Client: Which surface of the target, ribosome-binding factor A from the Bacteroidota/Chlorobiota group, does my minibinder cover?

Target: MGVLQEKISKLIQQELSMLFQKDEHYWFEGTMVSVSVVRVTADLSLAKVYISAFGKKKPQEILDILNEHVHEVRFALGNRIKNKVRKIPELRFYIDDSLEYAQKIDELLKN

Starting binder: SIKEALKKMRRALRSGNKEEFKKAYKELVKELAKLGFSVSAFEIPVEKMSMDELKQLFRFMARIVLAYIIFNQ

The two are predicted to dock like this:
């Protein structure tokens, strides 16, 4: 795993989290959306974005909205990180329903 | 702190105390705001939610905190 790959993954996670929190286009009305993890491919051409949702819309509905507007999302991401990367990866969205996080939450809150 | 707010939310779920949950949730949002999160994104009517919905909200908020910790490592 490359250091640059990890830095870009964390940067995209942070910036997309902020974009989705603000929801300036009102795509997610009634639904909170967060980015759990981003995994960037080794050639830095693709970012796999794993999302969670809470509220009126089901996670799959959020995924459909994000895929419908993927170019707009990528454009907004690019405006936020263009000075930090040479190339803005393509985006692919997935639902994060991993049970692994339940165990990590228990560890975080121990004691 | 963020961890303490989450622990209070978990305790409120275990005791069925919605008012305690509401106070801890506001505390968590205040802590997240200090870290740059938007407060308006987390404005929801906690008092109108069922205990099952509050449990789901707790799990969602815990995922946000966990993701934040991973990001800052």
């Amino acid at each position: 795993m490359g250091v640059l790959q990890e830095k870009i993954s964390k940067l995209i996670q942070q910036e997309l989290s902020m974009l989705f929190q603000k929801d300036e286009h009102y795509w997610f009305e009634g639904t909170m959306v967060s980015v759990s993890v981003v995994r960037v491919t080794a050639d830095l051409s693709l970012a796999k974005v794993y999302i969670s949702a809470f509220g009126k819309k089901k996670p799959q509905e959020i995924l459909d909205i994000l895929n419908e507007h993927v170019h707009e999302v990528r454009f907004a991401l690019g405006n936020r990180i263009k000075n930090k990367v040479r190339k803005i990866p393509e985006l692919r969205f997935y639902i994060d329903d991993s049970l692994e996080y339940a165990q990590k939450i228990d560890e975080l809150l121990k004691n | 702190s963020i961890k303490e707010a989450l622990k209070k939310m978990r305790r409120a779920l275990r005791s069925g105390n919605k008012e305690e949950f509401k106070k801890a949730y506001k505390e968590l949002v205040k802590e997240l705001a200090k870290l740059g999160f938007s407060v308006s994104a987390f404005e929801i009517p906690v008092e109108k939610m069922s205990m099952d919905e509050l449990k789901q909200l707790f799990r969602f908020m815990a995922r946000i905190v966990l993701a934040y910790i991973i990001f800052n490592q």

Consultant: It covers a strand surface including the target's Met32, Ser34 and Phe54, a helical stretch around Gln21, and the C-terminal helix from Tyr101 to Leu109. Your third helix touches all three, your first meets the C-terminal end, and a loop lies by Gln21. Every structure and outcome here is predicted, with no binding measurements behind it.

Client: What is the verdict on R10D+F60I+I64L as a first trial?

Consultant: Detrimental, by prediction, with no reliable pose. The starting design, our running best, hydrogen-bonds Arg10 to the target's Leu109 backbone and spreads Phe60 across its strands, with Ile64 on Ser34. Aspartate cannot donate that bond and isoleucine covers less surface, so either could contribute.

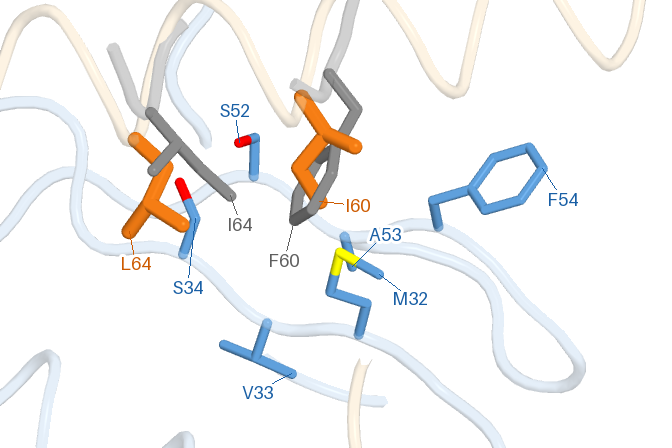
F60I and I64L near the target's Met32, Ser34 and Phe54, with old side chains gray, new ones orange and target residues blue. Each close-up shows one of several predicted models, with close polar atoms joined by dashes; the text counts only contacts that most of the models share.

Client: Would R10K+S38P+A41S+P45E count as affinity-maturing?

Consultant: No, predicted affinity stays about flat. Binder residue 10 trades its bond to the target's Leu109 for a salt bridge with Asp106. In the loop, Pro38 rests against the target's Gln21 and Lys22 but cannot donate a backbone hydrogen bond, Ser41 only grazes Gln21, and residue 45 still has no steady partner.

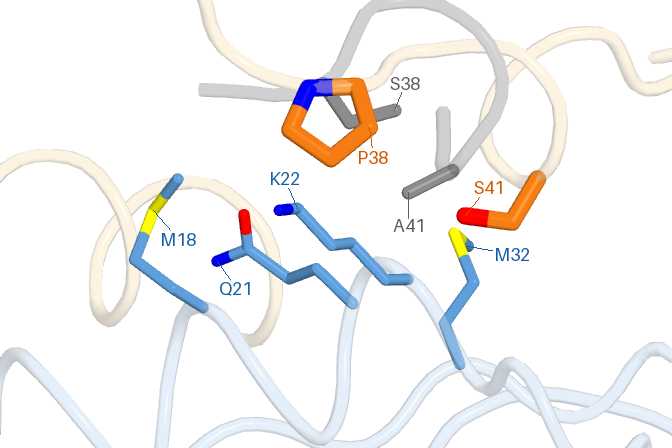
S38P and A41S beside the target's Gln21, Lys22 and Met32.

Client: Does F42M+F60Y improve recognition of the target?

Consultant: No, modelled recognition is essentially unaffected. Your Tyr60 keeps most of phenylalanine's contacts and hydrogen-bonds to the target's Ser34, suggesting either ring suits this surface. Your Met42 lies along target residues 30 to 32, while the loop loses contacts with Gln21.

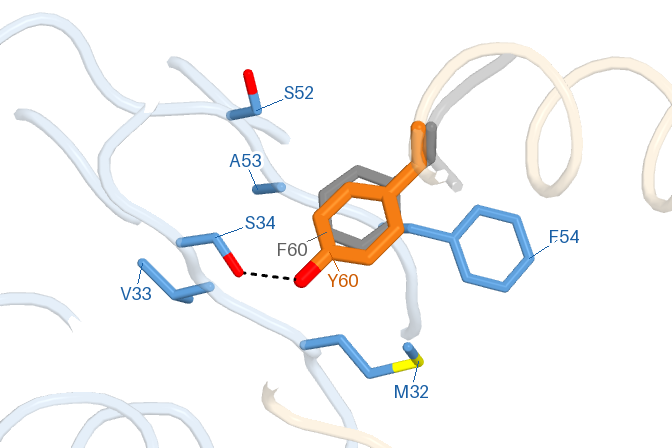
F60Y among the target's Met32, Ser34, Ser52 and Phe54.

Client: True or false: relative to the running best, L57M+A67V+F71I would favor binding.

Consultant: False; predicted binding barely changes. Your Met57 meets the target's Phe54 as leucine does, Val67 gains contact with its Tyr101, and Ile71 shifts from its Lys10 and Gln14 to Gln13 and Gln14. These replacements keep their nonpolar character, which may explain the tolerance.

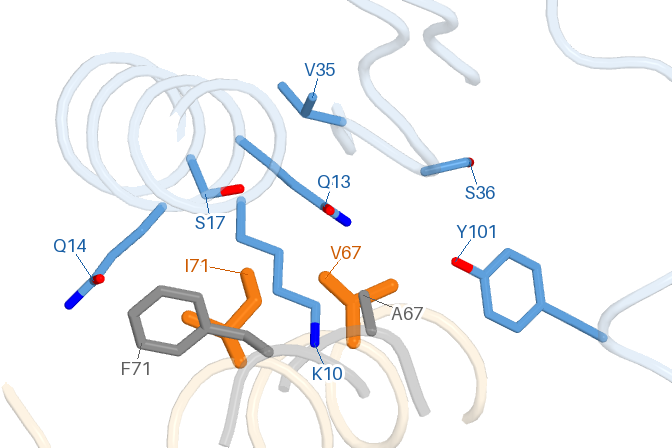
F71I and A67V near the target's Gln13, Gln14 and Tyr101.

Client: Tell me what K7W+E53I+R59V does to affinity.

Consultant: It leaves computed affinity about unchanged. Your Trp7 still touches the target's Leu109 but gives up lysine's bond to the Asn111 backbone. Your Ile53 gains contact with Phe54, while Val59 loses a marginal one with Ile105. The gains and losses may cancel.

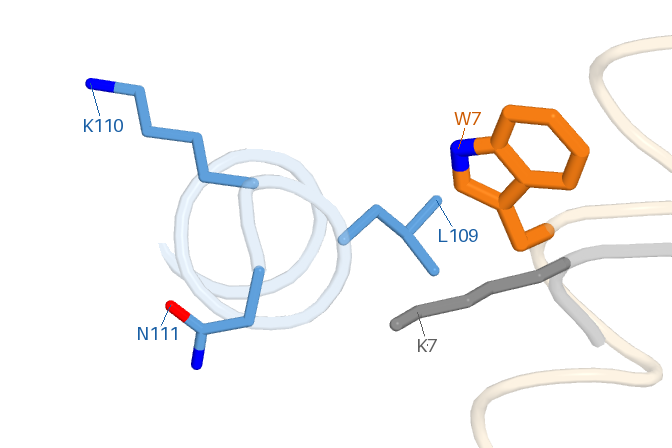
K7W beside the target's Leu109, Lys110 and Asn111.

Client: Would ordering F37L+I64H+L66I+F71L give me a better binder?

Consultant: Yes, a far better one by prediction, and it becomes the running best. Your His64 adds a hydrogen bond to the target's Ser34, which isoleucine can only lean against. Ile66 adds the target's Ile105 to its contacts, and Leu71 moves to Gln13. Leu37 lets go of Gln21, while your Val39 and Ser40 settle onto Met32. Pairing histidine with a hydroxyl is chemically attractive, but no replacement here is tested alone.

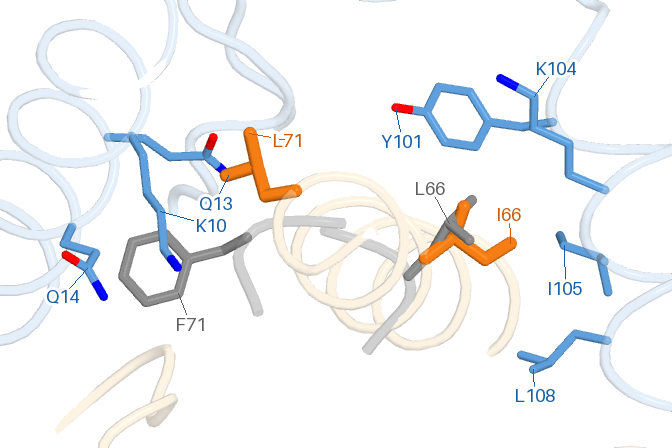
L66I and F71L with the target's Gln13, Tyr101, Lys104 and Ile105.

Client: And the verdict on Y25H+V39T+F60V+I70V?

Consultant: Strongly detrimental in the prediction, which finds no dependable complex. Your Tyr25 and Ile70 have only glancing contacts to lose, but Val39 sits on the target's Met32 and Phe60 spans its strands. As in the first trial, a smaller branched residue replaces that ring, so I suspect lost coverage.

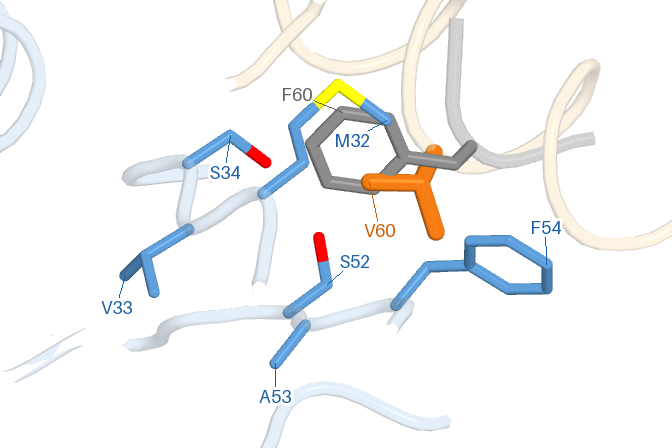
F60V against the target's Met32, Ser34, Ala53 and Phe54.

Client: Is S40K+I66L+I70Q an affinity-maturing change?

Consultant: No, modelled affinity holds roughly level. Your Gln70 gains a hydrogen bond to the target's Tyr101, but Lys40 gives up serine's bond to Gln21 and its close fit on Met32. Your Leu66 keeps Tyr101 and Lys104 while losing Ile105.

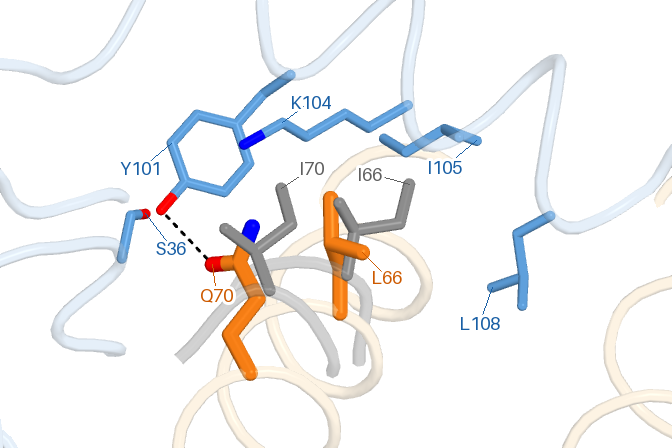
I66L and I70Q near the target's Tyr101, Lys104 and Ile105.

Client: Does A41Q+F42Y+L57K+F58M confer better recognition?

Consultant: No, predicted recognition worsens sharply, and no trustworthy pose emerges. In the running best, Ala41 brushes the target's Gln21, Phe42 covers its residues 30 to 32, Leu57 meets Phe54, and Phe58 meets Ile105 and Leu109. Putting a charge against Phe54 could be costly, though several contacts are disturbed together.

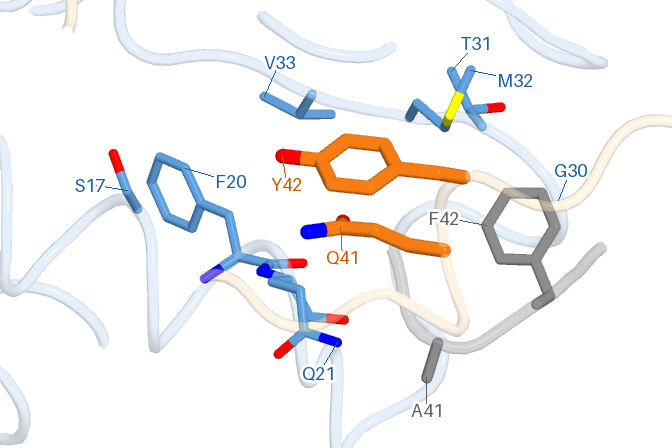
F42Y and A41Q, overlaid on the earlier design's pose, near the target's Gln21, Gly30 and Met32.

Client: True or false: L37A+F42L+I69M would favor binding over the running best.

Consultant: True, as predicted, and this is the new running best. Your flexible Met69 lies against the target's Leu108, which isoleucine hardly reaches. Leu42 keeps only Gly30 of phenylalanine's partners, and residue 37 has no steady contact either way. Better cover of Leu108 may help, but the contacts do not fully explain the gain.

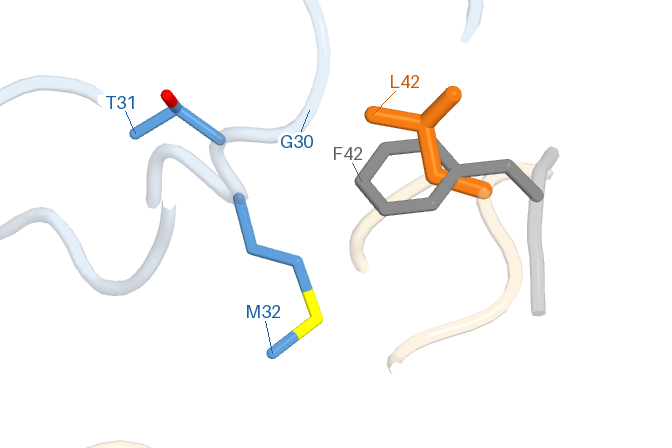
F42L beside the target's Gly30, Thr31 and Met32.

Client: What does E53D+R59H+A67L+L71E do to affinity?

Consultant: It lowers predicted affinity greatly, leaving no credible pose. Your residues 53 and 59 are peripheral beforehand, whereas Ala67 sits against the target's Ser36 and Leu71 against its Lys10, Gln13 and Gln14. Leucine may crowd the first site, and glutamate may sacrifice nonpolar contact at the second.

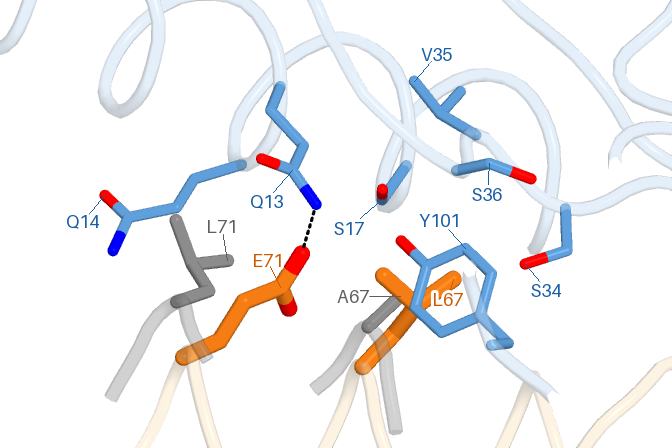
A67L and L71E near the target's Gln13, Gln14 and Ser36.

Client: Would I get a better binder by ordering R10K+S38P+V39P+A67S?

Consultant: No, a much worse one is expected. Your Ser67 bonds to the target's Ser36 backbone, but residues 10, 38 and 39 loosen from Leu109, Gln21 and Met32 respectively, and His64 loses packing on Ser34. R10K and S38P appear in an earlier neutral trial, so I suspect V39P, or consecutive prolines constraining the loop.

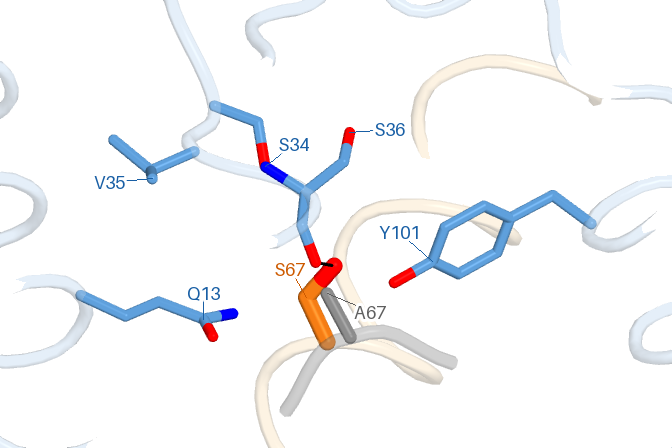
A67S beside the target's Ser34, Val35 and Ser36.

Client: Your verdict on L6D+S40Y+R59I?

Consultant: Heavily detrimental, the prediction says, with no settled pose. Your Leu6 rests on the target's Leu109, while Ser40 and Arg59 make only light contact. Aspartate would put a charge against that leucine, a plausible penalty, though tyrosine's bulk in the loop could matter too.

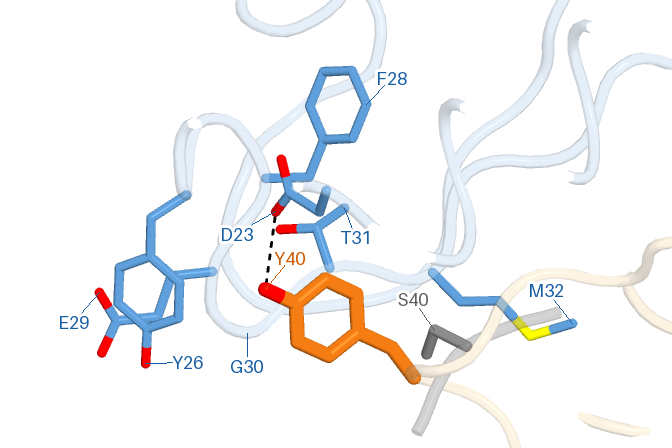
S40Y near the target's Tyr26, Phe28 and Met32.

Client: Would S38T+L42F+L57H mature affinity?

Consultant: No, it severely erodes computed affinity, and the pose becomes uncertain. Phenylalanine at your position 42 works in earlier designs, which points toward the other replacements. Thr38 adds branching where serine meets the target's Gln21, and His57 puts a more polar group where leucine meets its Phe54.

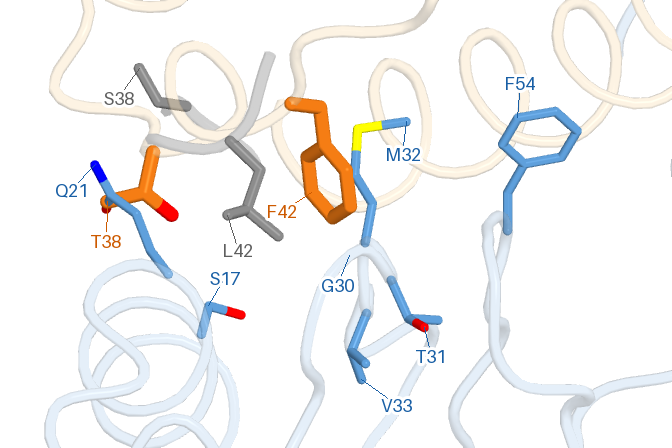
L42F and S38T, overlaid on the earlier design's pose, near the target's Gln21, Gly30 and Met32.

Client: Is recognition improved by L6I+K7H+R10M+G36M?

Consultant: No, modelled recognition is far worse, without a convincing pose. Your Leu6, Lys7 and Arg10 all surround the target's Leu109, and the latter two bond to its C-terminal backbone. This trial alters that whole group, and methionine cannot replace arginine's bond. Your Gly36 has no steady contact, but replacing it might strain the loop.

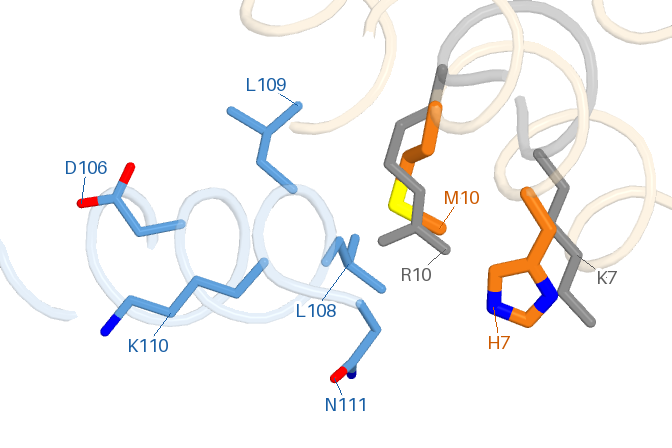
K7H and R10M near the target's Leu109, Lys110 and Asn111.

Client: True or false: A41N+I66L would favor binding relative to the running best.

Consultant: True in the prediction, so both replacements carry forward. Your Asn41 hydrogen-bonds to the target's Gln21, which alanine only skims, and Val39 and Ser40 gain contacts with Ser34 and Met32. Your Leu66 touches the same residues as isoleucine: Tyr101, Lys104 and Ile105. That makes the new pairing of amides the likelier cause, though it is not isolated.

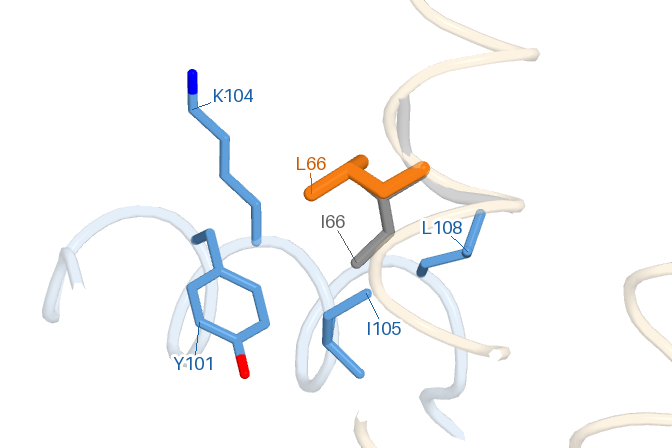
I66L among the target's Tyr101, Lys104, Ile105 and Leu108.

Client: Tell me how I44V+A67S+I70Q affects affinity.

Consultant: It leaves predicted affinity much the same, so the running best stays. Your Val44 retains the contact with the target's Met32, Ser67 adds a bond to its Ser36 backbone, and Gln70 stays peripheral. Your Leu66 slips off Ile105, so an extra hydrogen bond need not bring a net gain.

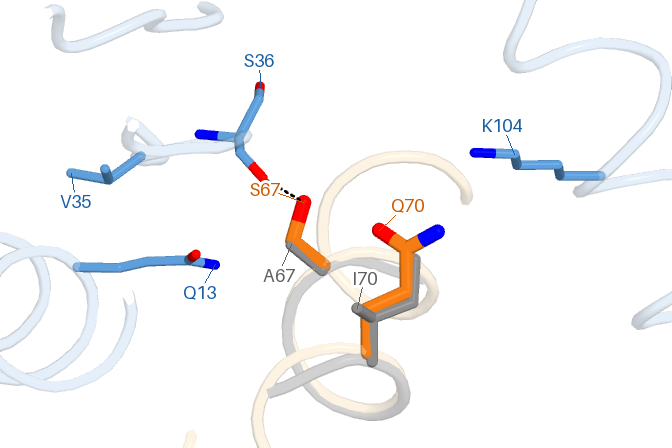
A67S and I70Q near the target's Gln13, Ser36 and Lys104.

Client: Would ordering K7R+S40K+I70Q get me a better binder?

Consultant: No, the prediction is a far worse binder. Your Arg7 gains bonds to the target's Leu109 and Lys110 backbone, and Gln70 remains marginal. However, Lys40 leaves Met32, and the loop loses its bond to Gln21 and contacts with Gly30 and Ser34. S40K and I70Q appear in an earlier neutral trial, so lysine may suit only that older loop, or Arg7 may shift the binder.

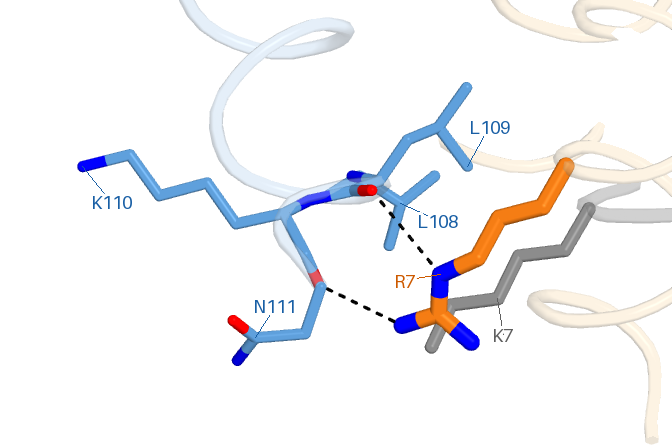
K7R beside the target's Leu109, Lys110 and Asn111.

Client: Which design is best overall?

Consultant: The one from the A41N+I66L trial, which differs from the start by F37A+A41N+F42L+I64H+I69M+F71L. It is predicted to bind far better than the start, with a confidently modelled interface.

Final binder: SIKEALKKMRRALRSGNKEEFKKAYKELVKELAKLGASVSNLEIPVEKMSMDELKQLFRFMARHVLAYMILNQ

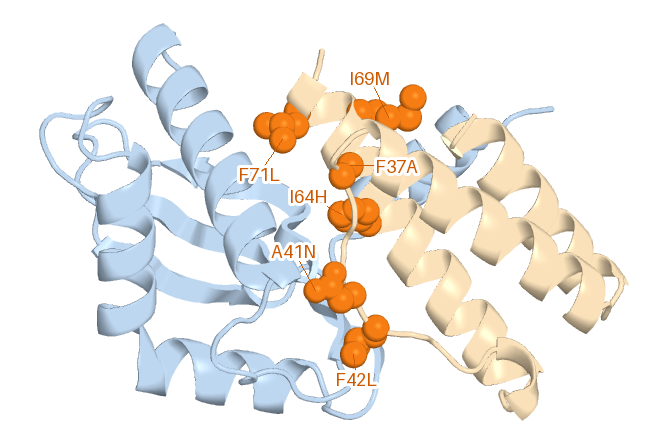
The whole final complex, with the target pale blue, the binder pale orange and side chains that differ from the start as orange spheres.

Client: So what does this target want from a binder?

Consultant: On the target's strands, the predictions favor an aromatic ring at binder position 60, a nonpolar residue at 57 against Phe54, and histidine at 64 bonding to Ser34. Along its C-terminal helix, they favor hydrophobic Leu6, Phe58, Leu66 and Met69 from the binder, with arginine at 10 reaching the backbone. The favored binder loop has Val39 and a small residue at 40 on the target's Met32, and Asn41 paired with Gln21. Binder position 67 seems to suit small side chains, and 71 nonpolar ones.

Since replacements come in groups, the cautions are inferences. The predictions disfavor designs with smaller branched residues at binder position 60, polar or charged ones at 6, 57 or 71, or consecutive prolines in the loop, and those that gain hydrogen bonds while loosening the loop from the target.